Fitting a minibinder to a Brevibacillus recombinase domain

The site on this Brevibacillus resolvase/invertase-type recombinase catalytic domain poses a mixed chemical problem. Greasy side chains lie among charged ones on a helical surface, beside a strand with backbone groups available for hydrogen bonding. A binder has to cover the nonpolar parts while accommodating the polar ones.

Target sequence: MVAVFIRTASDDFRKTERQMESYMPHVKNVAHKVYIEIDVKTIDSDRPGLSQLIADIEAGLVNKVICHSAERISRNPVELGKFMQLANQKNVPLVFAE

Starting binder, 91 residues: SKEKIRFLRHLIRRLERELRSGDKKISISKIIDLMKEDQSHGMDVEEAVLFIRIMRLSKEGKYEEAKEALRELIKELKEELKELEEEEEEQ

Backbone model:
């Protein structure tokens, strides 16, 4: 299925809503799953949305990832590099919307 | 699956509680928690948009509009629940 990964701040819900509405026509008729993270203040150690996405990619359940940018996946280059390596290994294309 | 059915019944009840509370304001922190639970059991884009819209409208102080979005989310989840219940009865 197609994975839609979204990362937003609590003060950015309007922008996030517009992004999701732009994705909807492209995914509503295909099997898809949304992975979302809301950054609450400066607590940055927990990545439950990314962790679930990684698990689903490892299980072979994901055939494409849609997200806004690589930065939204992670600002940590080690974490981002590991994610991109996993996606490449599993033949999962990453589609960045902007 | 029977686990997804039990989860949806639980999620719907908790969302209905938020809708029927005497408070004018919807608790954004509770909506975030419920959205995270839905994500753990598989969340589609229609559900995700409605969760975000509820939170946005609540943050903007548009509580009646937020409650309308919450009613729509409950409706979508009830339709999904009905489809799953029918599938489980055929197995």
């Amino acid at each position: 299925m197609v994975a839609v990964f979204i990362r937003t701040a609590s003060d950015d819900f309007r922008k996030t809503e517009r992004q999701m509405e732009s994705y909807m026509p492209h995914v509503k008729n295909v099997a898809h799953k949304v992975y979302i993270e809301i950054d609450v203040k400066t607590i940055d150690s927990d990545r439950p949305g990314l962790s679930q996405l990684i698990a689903d990619i490892e299980a072979g359940l994901v055939n494409k990832v849609i997200c806004h940018s690589a930065e939204r996946i992670s600002r940590n280059p080690v974490e981002l590099g590991k994610f991109m390596q996993l996606a490449n290994q599993k033949n999962v294309p990453l589609v960045f919307a902007e | 699956s029977k686990e997804k059915i039990r989860f949806l019944r639980h999620l719907i009840r908790r969302l209905e509680r938020e809708l029927r509370s005497g408070d004018k304001k919807i608790s954004i922190s509770k909506i975030i928690d419920l959205m995270k639970e839905d994500q753990s059991h598989g969340m589609d884009v229609e559900e995700a948009v409605l969760f975000i819209r509820i939170m946005r409208l609540s943050k903007e102080g548009k509580y009646e509009e937020a409650k309308e979005a919450l009613r729509e989310l409950i409706k979508e989840l009830k339709e999904e629940l009905k489809e799953l219940e029918e599938e489980e009865e055929e197995q």

All structures and outcomes here are computed predictions, and real binding may differ. Each trial is compared with the parent sequence, the best design so far. Residues belong to the binder unless marked as the target's.

1. Q: What is the predicted binding outcome of R56V? A: A reduction. In helix 3, R56 lies against target F13 and R14 and forms a salt bridge with target E17. Valine keeps the packing but cannot pair with a charge. The lost bridge probably outweighs any relief from removing a positive charge near target R14.

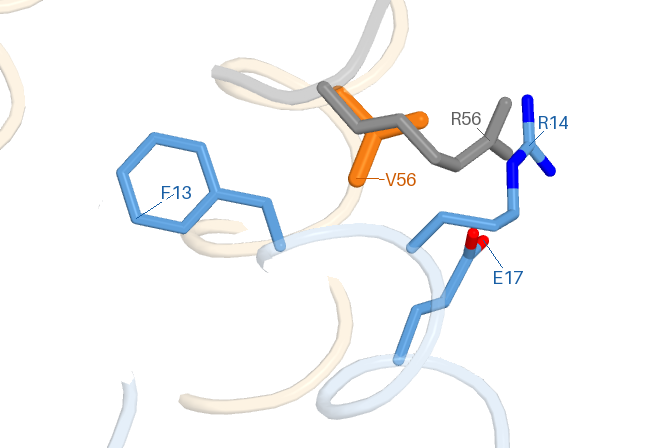
R56V beside target F13, R14 and E17, with the old side chain gray, the new one orange and target residues blue. These views use one predicted model apiece and draw its polar contacts as dashes; some don't hold up in repeat predictions, and the text doesn't count them.

2. Q: Is D44P worth pursuing for binding? A: Not for binding, which is predicted to stay about the same. D44, in the loop before helix 3, rests on target H32, whereas proline only grazes target H32 and V34. The aspartate's contact seems to contribute little.

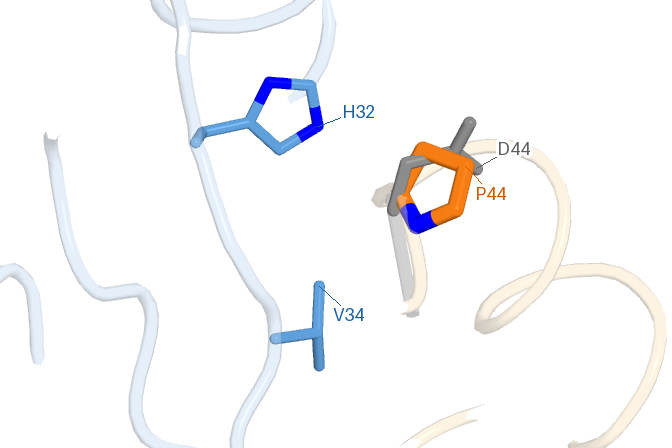
D44P with target H32 and V34.

3. Q: Is D44E/R53M/M55S/K62M predicted to strengthen or weaken binding? A: To weaken it greatly. The edits remove R53's salt bridges to target E17 and E21 and shorten M55, which covered target F13 and I38. Either loss could matter, but the variant has no reliable modelled placement, so its contacts cannot be read.

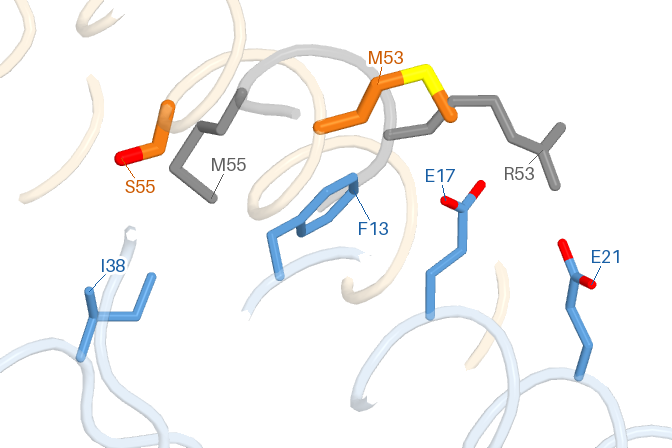
R53M and M55S with target F13, E17, E21 and I38.

4. Q: Would you keep I52F or drop it? A: Either way, as predicted binding hardly shifts; the parent sequence stays. I52, in helix 3, sits against target F13, E17, M20 and I36. The larger ring also reaches target T8 and T16, while M55 leaves target I38. There appears to be room for bulk, but no net reward.

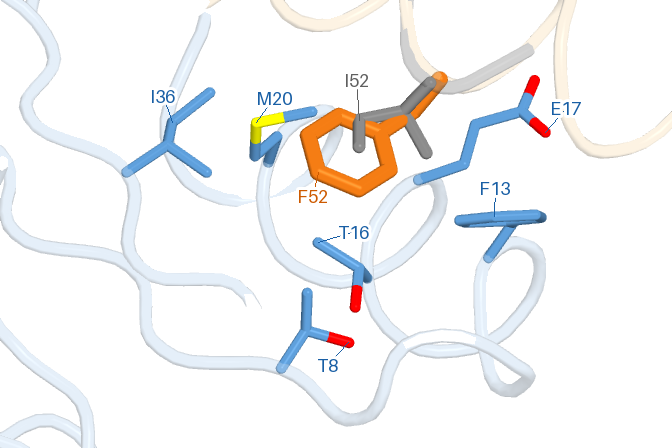
I52F among target T8, F13, T16, E17, M20 and I36.

5. Q: What is the predicted outcome of R53F? A: Weaker binding. R53, in helix 3, bridges to target E17 and E21, while phenylalanine merely brushes the former. An uncharged ring is probably a poor partner for this acidic patch.

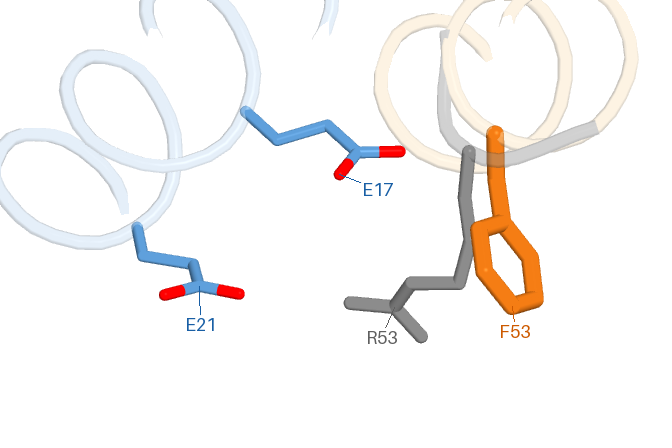
R53F with target E17 and E21.

6. Q: Is I32T/A48V/M55V/E60Q worth pursuing? A: No, it is predicted to bind worse. V48 adds contact with target M20, but the shorter T32 and V55 withdraw from target I38, and neutral Q60 loses the salt bridge to target R14. The losses plausibly outweigh the gain, though none is isolated.

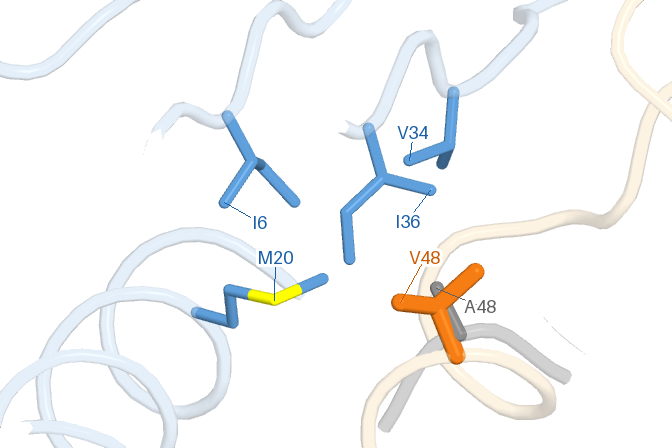
A48V with target I6, M20, V34 and I36.

7. Q: Should I32L/M35N/V45Q/A48V strengthen or weaken binding? A: It is predicted to weaken it sharply. In helix 2, L32 leaves target I38, and N35 gives up methionine's packing on target I36 and I38. Q45 gains a hydrogen bond to the backbone of target M20, which V48 also touches, but puts an amide among greasy side chains. Poorer nonpolar coverage may explain the result.

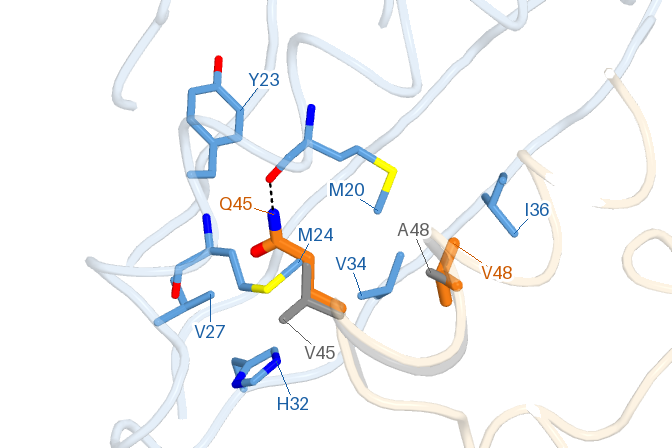
V45Q and A48V with target M20, Y23, M24, V27, H32, V34 and I36.

8. Q: Would you keep M55R or drop it? A: Drop it; predicted binding suffers. In helix 3, arginine retains methionine's contacts with target F13 and I38 and adds a salt bridge to target D39, while I52 shifts from target F13 to I38. Placing a charge against this nonpolar patch may cost more than the bridge repays.

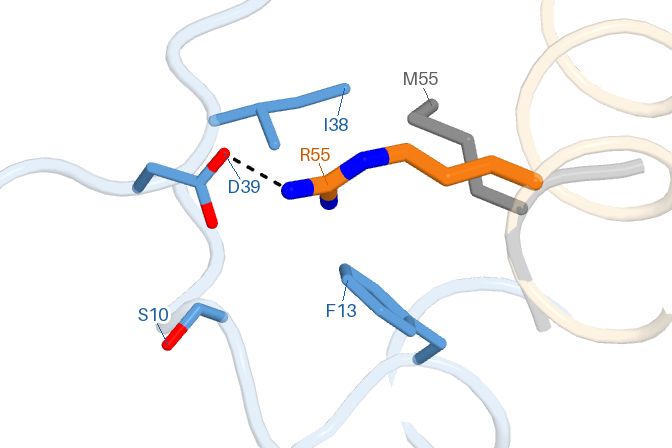
M55R with target S10, F13, I38 and D39.

9. Q: What is the predicted binding outcome of V45L? A: An improvement. At the start of helix 3, valine touches target M24, V27 and H32. Leucine trades the packing on target H32 for target M20, Y23 and V34, and keeps the backbone hydrogen bond to target H32. The longer side chain probably fills the greasy space between helix and strand better. V45L joins the parent sequence.

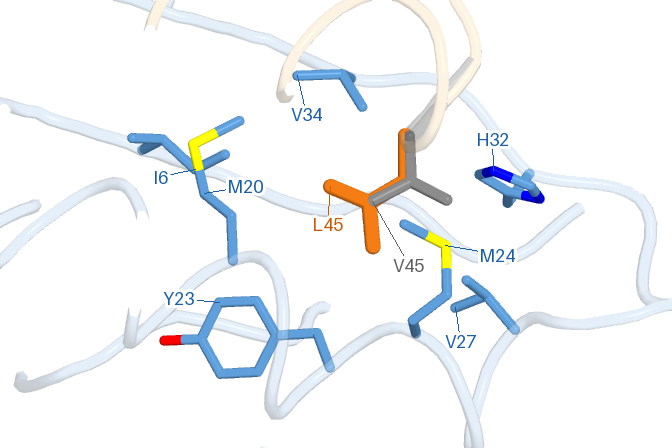
V45L among target I6, M20, Y23, M24, V27, H32 and V34.

10. Q: Is S40N/D44S/E46I/V49L worth pursuing? A: Yes, it is predicted to bind better. L49 extends beyond valine's contact with target M20 to reach target E17 and E21, and I46 replaces a charge with a nonpolar side chain against target M24. S44 only skims the target, and N40 makes no lasting contact. Better coverage of the target helix is a plausible cause, but no edit earns the credit alone. All four are carried forward.

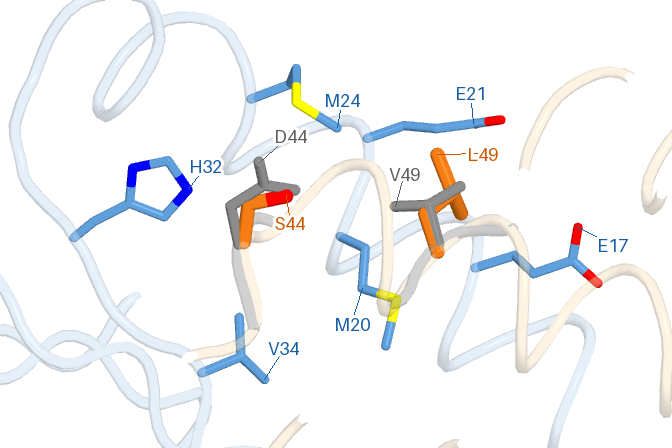
V49L and D44S with target E17, M20, E21, M24, H32 and V34.

11. Q: Is M43V/I46L/L49I/E89A predicted to strengthen or weaken binding? A: To weaken it. In the loop, V43 keeps the backbone hydrogen bond to target V34 but loses methionine's packing there. L46 hardly reaches target M24, I49 exchanges target E17 for M24, and A89 is off the interface. Side-chain shape may matter even when the chemistry stays nonpolar.

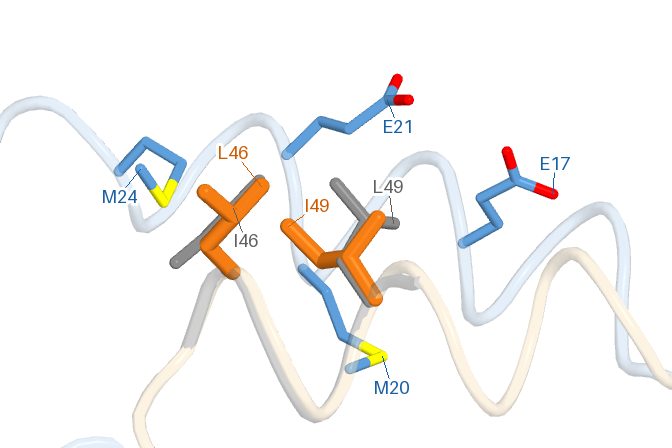
L49I and I46L with target E17, M20, E21 and M24.

12. Q: Would you keep K59Q or drop it? A: Either way; predicted binding is about level, and K59 stays. In helix 3, both side chains lie on target F13 and hydrogen-bond to the backbone of target S10. A neutral donor seems to serve as well as a charged one.

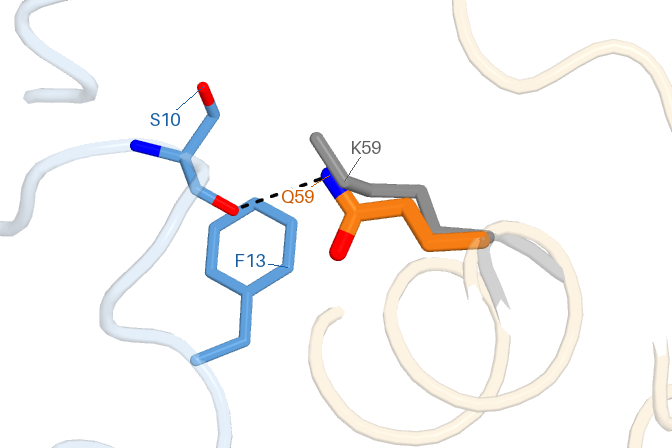
K59Q with target S10 and F13.

13. Q: What is the predicted outcome of G42E/M43E/I46M/E60S? A: A large reduction in binding. E43 keeps the backbone bond to target V34 but loses the packing, and S60 gives up the salt bridge to target R14. M35 also comes away from target I36 and I38. E42, like glycine, only grazes target K33, and M46 still covers target M24. The acidic loop may unsettle the fit along the strand.

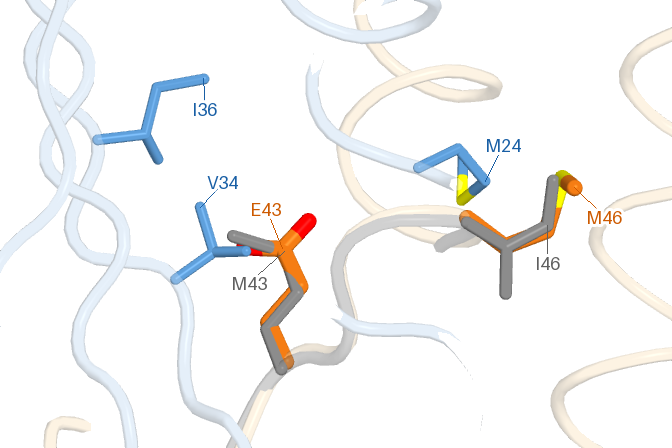
M43E and I46M with target M24, V34 and I36.

14. Q: Is E83A worth pursuing? A: Not for binding, which is predicted to be essentially unchanged. Position 83 lies in helix 4, where neither glutamate nor alanine holds any contact with the target.

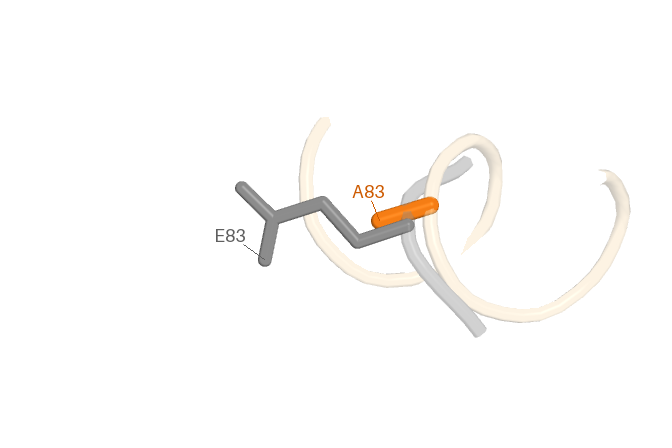
E83A, with no target residue near enough to draw.

15. Q: Is L49Y predicted to strengthen or weaken binding? A: Neither, so L49 stays. Tyrosine keeps leucine's contacts, adds target M24 and hydrogen-bonds to target E21. However, R53 loses its salt bridge to that same glutamate, so the gains and losses may cancel.

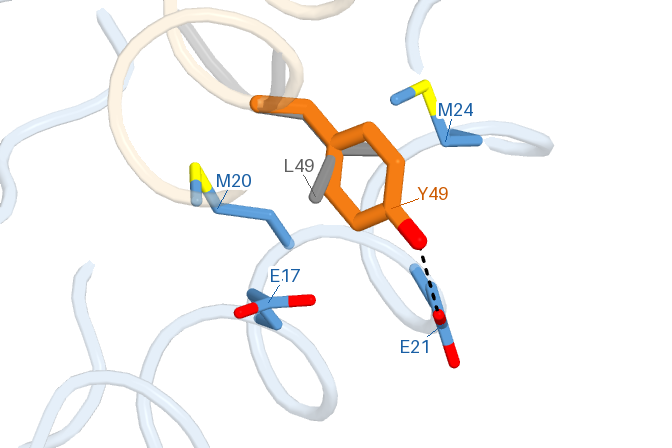
L49Y with target E17, M20, E21 and M24.

16. Q: Would you keep Q39Y/M43T/S44T/R56W or drop it? A: Drop it; predicted binding suffers badly. Y39, in helix 2, loses glutamine's hydrogen bond to the backbone of target I36. W56 replaces the salt bridge to target E17 with a hydrogen bond, while the threonines preserve the loop's contacts. The polar losses are likely causes, and the second echoes R56V.

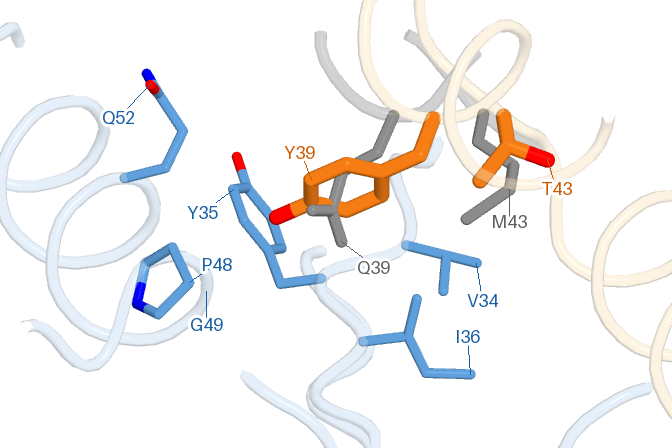
Q39Y and M43T with target V34, Y35, I36, P48, G49 and Q52.

17. Q: What is the predicted binding outcome of Q39S/L45A/A48Y/L49I? A: A reduction. Y48 reaches target I6, T16, M20 and I36 and hydrogen-bonds to target T8, but I52 loses target M20 and I36. A45 gives up much of leucine's packing, S39 loses the bond to target I36, and I49 shifts toward target M24. The ring's new contacts apparently cannot offset these losses.

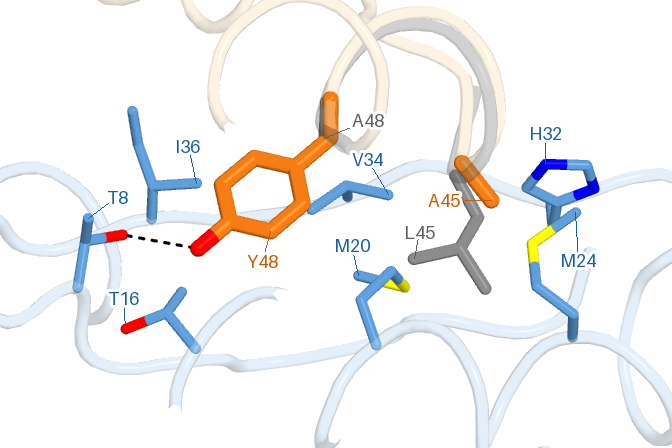
L45A and A48Y with target T8, T16, M20, M24, H32, V34 and I36.

18. Q: Is Q39E worth pursuing? A: Not for binding, which is predicted to remain much the same. Glutamate loses the packing on target Y35 but still hydrogen-bonds to the backbone of target I36. That bond may be the more important of glutamine's roles.

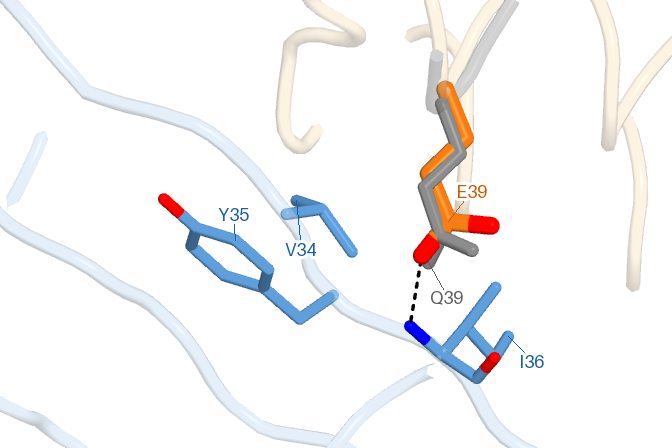
Q39E with target V34, Y35 and I36.

The best design is the parent sequence from trial 10, carrying S40N/D44S/V45L/E46I/V49L. It is predicted to bind far better than the starting binder, with a confidently modelled interface.

Final binder: SKEKIRFLRHLIRRLERELRSGDKKISISKIIDLMKEDQNHGMSLIEALLFIRIMRLSKEGKYEEAKEALRELIKELKEELKELEEEEEEQ

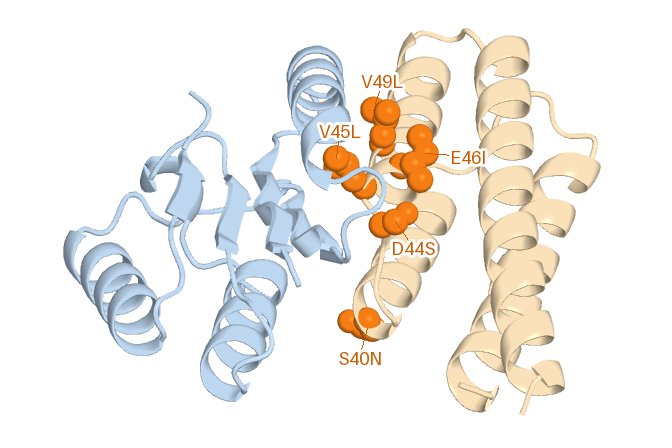
The final complex, with the target pale blue, the binder pale orange and side chains that differ from the start as orange spheres.

What does this target want? The predictions favor a nonpolar core supplied mainly by helix 3. The clearest case is leucine at 45, between target M20, Y23, M24, V27 and V34. Position 52 takes isoleucine or phenylalanine, 49 takes leucine or tyrosine, and 55 prefers methionine to arginine against target F13. M35 and M43 covering the target strand, I46 on target M24 and a small A48 also look useful, though they were changed only alongside other edits.

Around this core, the predictions favor arginines at 53 and 56 facing target E17 and E21, and possibly glutamate at 60 facing target R14. Positions 39 (glutamine or glutamate) and 59 (lysine or glutamine) suit side chains that hydrogen-bond to the target backbone, while the backbones of 43 and 45 bond to target V34 and H32. Positions 44 and 83 appear tolerant.

The predictions argue against making the bridging arginines nonpolar, putting polar or charged groups on the greasy patches, and shrinking the core. Extra contacts alone do not guarantee better predicted binding, especially when they displace existing ones.